# A minibinder against 2-amino-4-hydroxy-6-hydroxymethyldihydropteridine pyrophosphokinase

The target is this pyrophosphokinase from Acidobacteriota.

Target sequence: MKAVVALGSNLGDRRAHLEAGLAALRTLGAVLPSPLVMETPDESGRGPAYLNTVAMLVADETDPRRLLEALLRLELTAGRDRNAGRNAPRTLDLDLITTDGPPGIWTWDTPEDLRALGPTLSLELPHPRAFSRPFVLEPWRALSDPGECGGIIPKEKEH

Starting binder: NKEEKMIFDLLLEVFKPPIKYAKKNGQDEEAVIERAKKTIKKVSEYVDIDAEEWIKRLLEELSKV

Modelled complex:
Amino acid sequence: MKAVVALGSNLGDRRAHLEAGLAALRTLGAVLPSPLVMETPDESGRGPAYLNTVAMLVADETDPRRLLEALLRLELTAGRDRNAGRNAPRTLDLDLITTDGPPGIWTWDTPEDLRALGPTLSLELPHPRAFSRPFVLEPWRALSDPGECGGIIPKEKEH
Amino acid sequence: NKEEKMIFDLLLEVFKPPIKYAKKNGQDEEAVIERAKKTIKKVSEYVDIDAEEWIKRLLEELSKV
Repeated sequence: MKAVVALGSNLGDRRAHLEAGLAALRTLGAVLPSPLVMETPDESGRGPAYLNTVAMLVADETDPRRLLEALLRLELTAGRDRNAGRNAPRTLDLDLITTDGPPGIWTWDTPEDLRALGPTLSLELPHPRAFSRPFVLEPWRALSDPGECGGIIPKEKEH
Repeated sequence: NKEEKMIFDLLLEVFKPPIKYAKKNGQDEEAVIERAKKTIKKVSEYVDIDAEEWIKRLLEELSKV
């Protein structure tokens, strides 16, 4: 299954957290990161700005619900905040934007190891807010049409 | 307008694969089409577009797949 996954971080070394997020996604399949990372202001006005990007994930998984569960597990592993307050900044957010499978809306019982997230999980594909978020759209466009963005590999990356 | 073109092109990238799969396998495309209509209506809540015009355009492009 090919999926577009959005990654975000607004806590600590945000680039390191995005890189760790990409490495974690590679445990689920082949990963093609977008060449574009965007910085967006924190809407609360008090936290650091977000760094946002997307990646293409090619996974053996064929059920988008199992893929969402895997993403949630990666978030929990990466995202423990020692202060644990509500509305606390997150080290890593992972969102499933779309797949090459059927679009739809799913609701199902939460697996035991994810029960802290509530009794049910839900998923809507394509993600209902993706098309109103420039920090998703711009990195996603750059991923989908890398040739249109110039098609030139920067010199500093030719090693 | 560039932003509208980008959004429309990405909508095509979302909905072409499931339509292509349904056509290739002789399966019903209706569920994918209904989701596409709902998605465009949702987009029109946040982006200033004519949902009915965009639905017409998208379905025309999907018919070519």

All structures and binding outcomes here are computed rather than measured.

## The hydrophobic patch from target W140 to P103

The first variant, V14→D, changes a valine on binder helix 1 that rests against target T98, P126 and W140. With it, the binder is predicted to grip the target far worse, so the starting sequence remains the working design. No reliable pose emerges, probably because burying a carboxylate among largely nonpolar neighbours is costly.

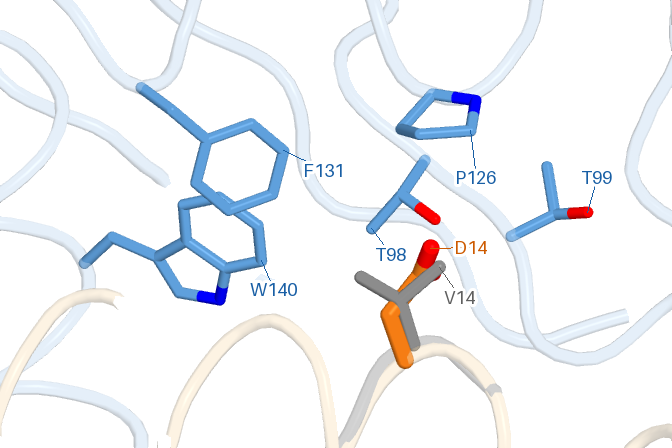
V14→D laid onto the earlier pose near target T98, P126 and W140, with the old side chain gray, the new one orange and target residues blue. Here and below, any dashes link polar atoms that lie close in one sampled model; the text goes by what most predictions agree on, which may be fewer bonds.

One turn back, binder L10 touches target L137 and W140. With L10→I applied, predicted binding is reduced. Isoleucine keeps both partners and adds target F131, but binder V14 loses target T98. Branching nearer the backbone may shift how the helix sits.

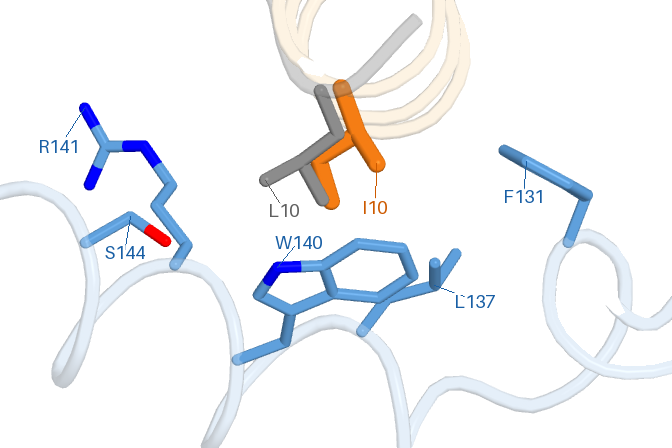
L10→I beside target F131, L137 and W140.

On helix 2, binder V32 leans on target P103. For V32→M, computed binding is lower. The complex cannot be placed with confidence, so I can only suggest that methionine is too long here.

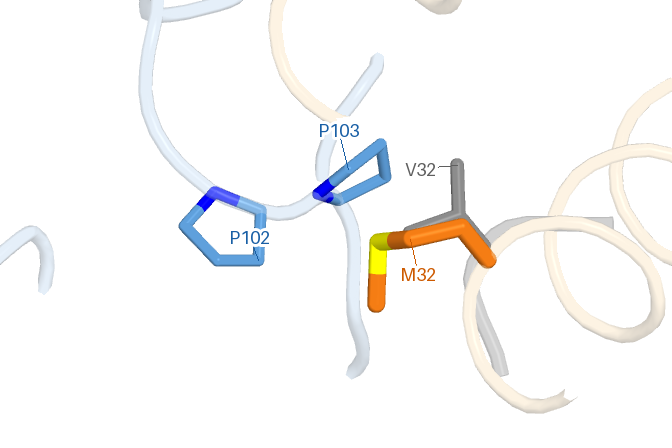
V32→M beside target P102 and P103.

The next variant pairs V14→L, at the valine facing target T98, P126 and W140, with P18→Y, at a proline touching target P103. This binder is expected to hold the target far less well. It has no convincing pose; added bulk is a plausible cause, though either mutation could be responsible.

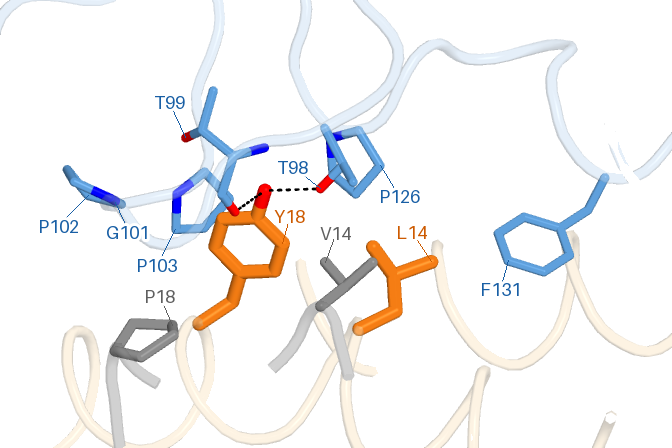
V14→L and P18→Y near target T98, P103 and P126.

V14→A trims that same valine, against target T98, P126 and W140, to a methyl group. With it applied, modelled binding is enhanced, and this becomes the working design. Alanine gives up T98 but keeps P126 and W140, while binder P18 gains target G101 and binder Y21 gains target G101 and P102. The smaller side chain probably lets helix 1 settle closer to that loop.

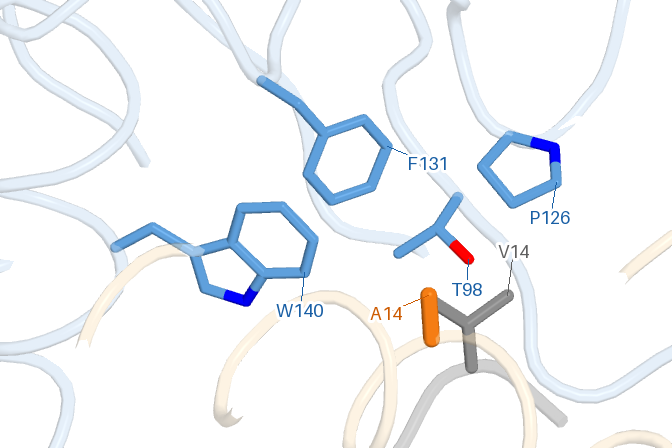
V14→A among target T98, P126, F131 and W140.

## Along binder helix 1

Binder K5 has no steady partner in the working design. For K5→E, predicted binding is lower. Glutamate finds no partner either, and although binder Y21 loses target G101, the contacts do not really explain the result.

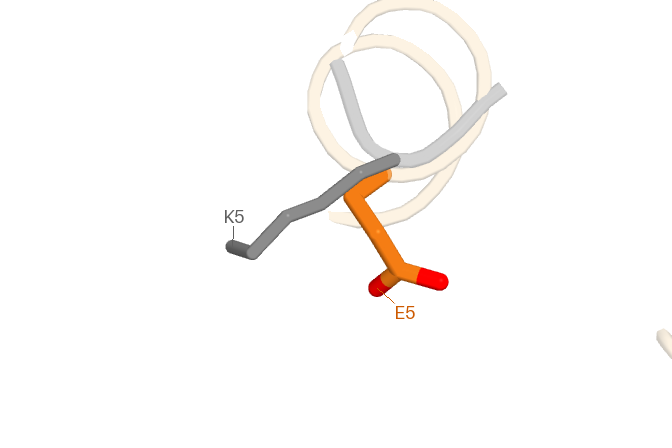
K5→E, with no target residue near enough to draw.

Binder F15 lies against target P103 and P126. With F15→S, the modelled grip is far worse, and no trustworthy pose remains. Aromatic rings pack well on proline, and a small polar serine presumably cannot bridge these two.

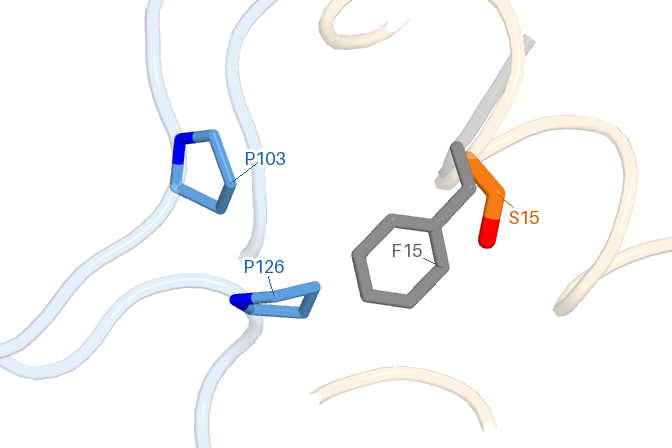
F15→S beside target P103 and P126.

Binder M6 touches target L137, E138 and R141, and binder L11 touches target F131. With M6→S and L11→R applied together, binding is predicted to be greatly reduced. The pose is uncertain. Stripping away methionine's packing or putting a charge against phenylalanine could each do the damage.

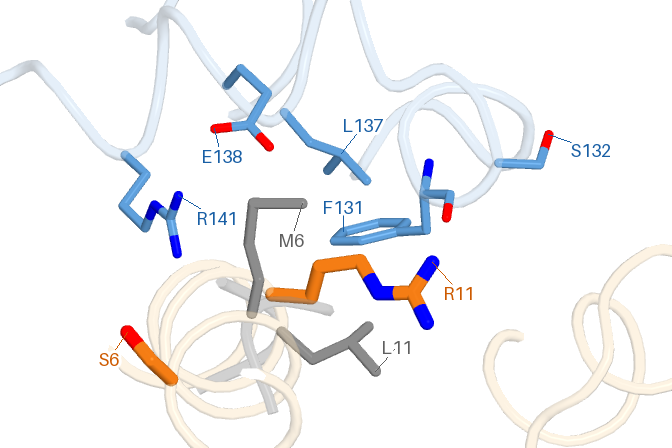
M6→S and L11→R laid onto the earlier pose near target F131, L137, E138 and R141.

A14→W replaces the alanine tucked against target P126 and W140. For this variant, computed binding is far lower, with no dependable placement. An indole is probably too large for a site that prefers alanine even to valine.

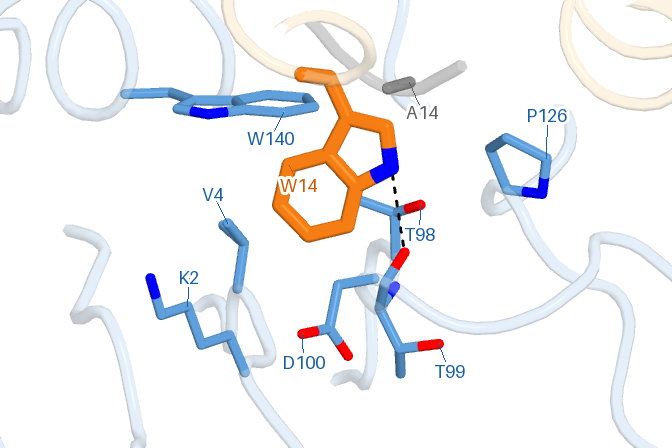
A14→W near target T98, D100, P126 and W140.

## Binder helix 2 and the target strands

Binder R35 lies along target P103, G104 and I105, while binder K42 touches target P128 and forms a salt bridge with target E124. With R35→V and K42→T, the binder is predicted to grip less well. Valine reaches only P103 and threonine only P128; binder K38 takes over the salt bridge, and binder Y21 loses target G101. The shorter side chains likely cover too little surface, though their effects cannot be separated.

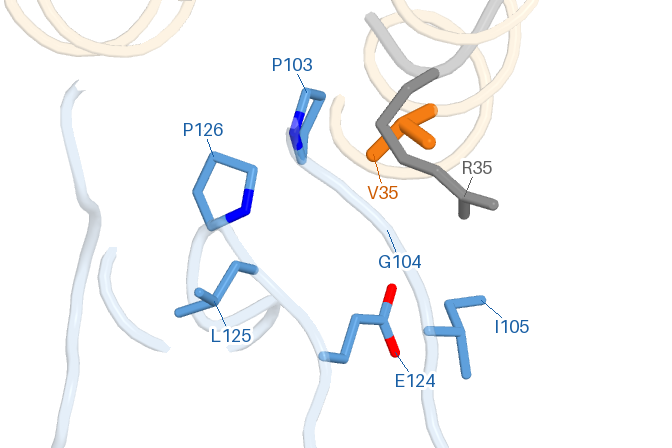
R35→V near target P103, G104, I105 and E124.

## The central face of binder helix 1

F15→M exchanges the ring on target P103 and P126 for a flexible hydrophobic chain. With it applied, expected binding is reduced. Methionine holds only P126; binder A14 trades target P126 for T98, and binder Y21 slips off target G101. Hydrophobicity alone apparently does not replace the ring's shape.

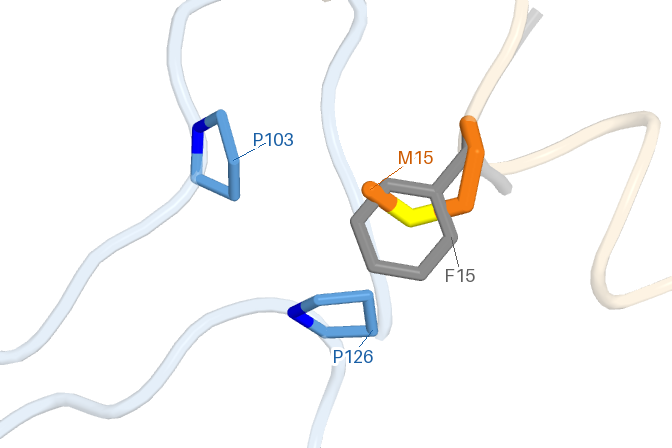
F15→M beside target P103 and P126.

F15→V changes the same ring, this time alongside K20→S at a lysine with no lasting target contact. For the pair, predicted binding is lower. Neither new residue engages the target steadily. Lost packing on target P103 and P126 would fit the other F15 variants, but K20→S may contribute.

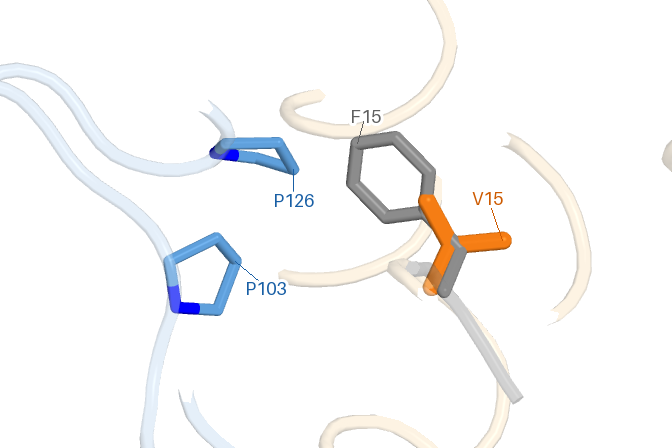
F15→V beside target P103 and P126.

In the working design, binder L10 touches target L137, W140 and R141. With L10→Y, the computed grip is far worse and the pose is unresolved. Taken with the isoleucine result, this suggests a site closely fitted to leucine.

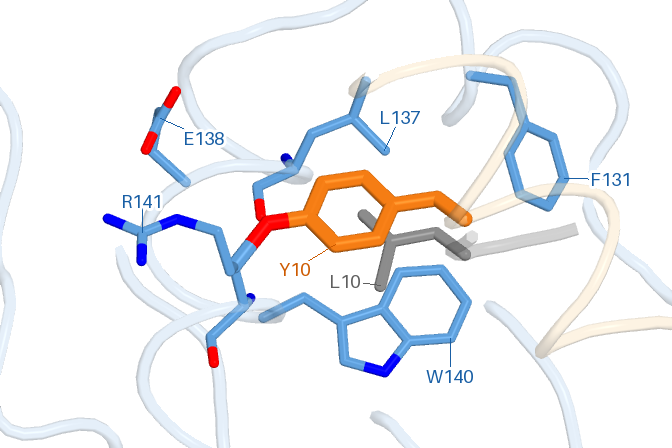
L10→Y among target F131, L137, W140 and R141.

## The rim of the interface

K20→Y puts an aromatic ring in place of the binder's unengaged lysine. With it applied, predicted binding is enhanced, and it joins A14 in the working design. The tyrosine only grazes target K157, and binder Y21 loses target G101 and P102, so the contacts leave the gain unexplained.

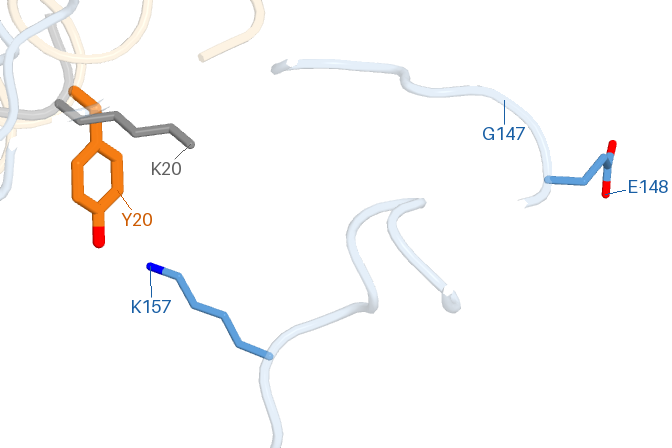
K20→Y near target G147, E148 and K157.

Binder P18 sits on target G101 and P103, while binder R35 covers target P103, G104 and I105 and now forms a salt bridge with target E124. For P18→N with R35→M, modelled binding is lower. Asparagine keeps P103 and hydrogen-bonds to the G101 backbone; methionine keeps arginine's packing and meets E124 without a charge pair. The new hydrogen bond may not repay the cost of taking a polar group out of water.

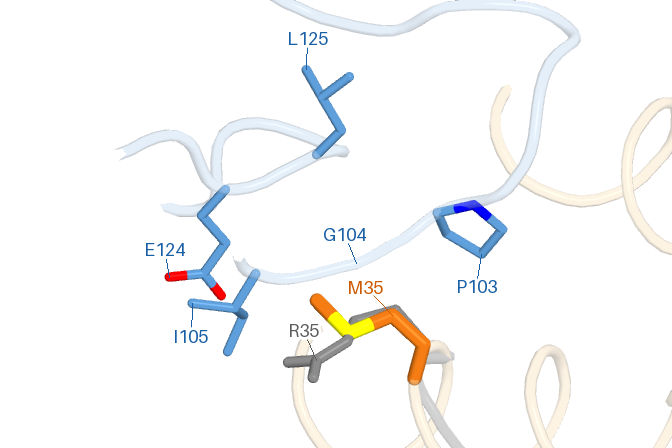
R35→M near target P103, G104, I105 and E124.

The same R35→M is then paired with M6→L, at the methionine against target L137, E138 and R141. This binder is predicted to grip better, and both mutations are kept. Leucine retains those partners, and binder M35 again packs from target P103 to I105 and against E124. Binder I7 loses target L137, and binder L10 loses target R141. Leucine may offer similar packing with less flexibility to surrender. The two pairings point toward P18→N hurting or M6→L helping, but none of these mutations is tested alone.

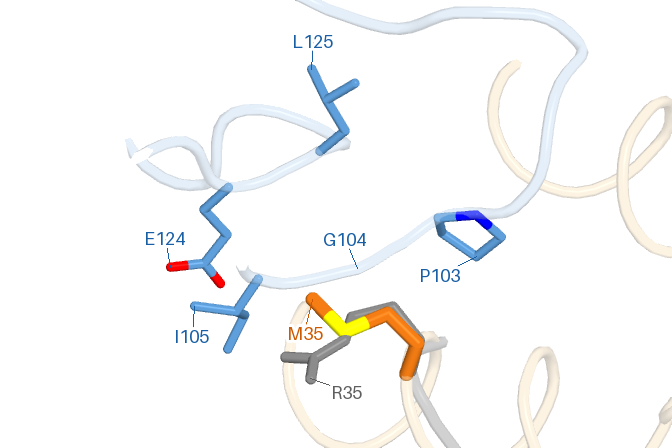
R35→M beside target P103, G104, I105, E124 and L125.

## What the interface asks of a binder

The best design carries M6→L, V14→A, K20→Y and R35→M. Its interface is confidently modelled, and it is predicted to bind far better than the start.

Final binder: NKEEKLIFDLLLEAFKPPIYYAKKNGQDEEAVIEMAKKTIKKVSEYVDIDAEEWIKRLLEELSKV

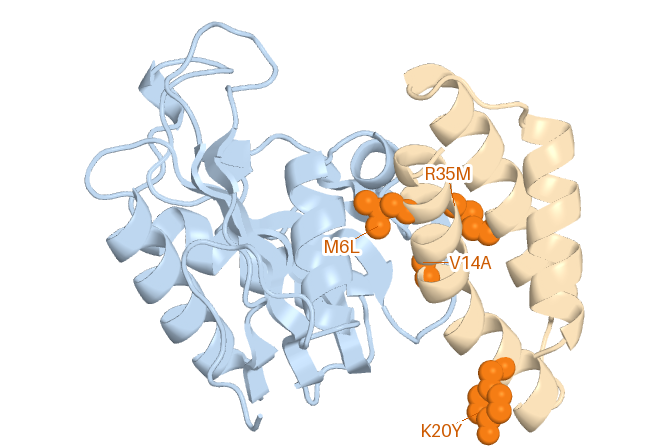
The final complex, with the target pale blue, the binder pale orange and side chains that differ from the start as orange spheres.

The predictions favor a closely fitted hydrophobic face on binder helix 1: leucine at 10 against target L137 and W140, a small nonpolar alanine at 14 against target P126 and W140, and phenylalanine at 15 across target P103 and P126. Binder I7, L11 and V43 cover target F131, while the compact binder P18 and V32 meet target P103.

Around that core, they favor leucine at binder position 6 together with methionine at 35, and retain K42, which pairs with target E124. Tyrosine at binder position 20 and lysine over glutamate at 5 are also preferred, for unclear reasons.

They argue against charged or small polar residues in the hydrophobic face, extra bulk at binder positions 10, 14 or 32, losing the ring at 15, and shortening 35 and 42 together.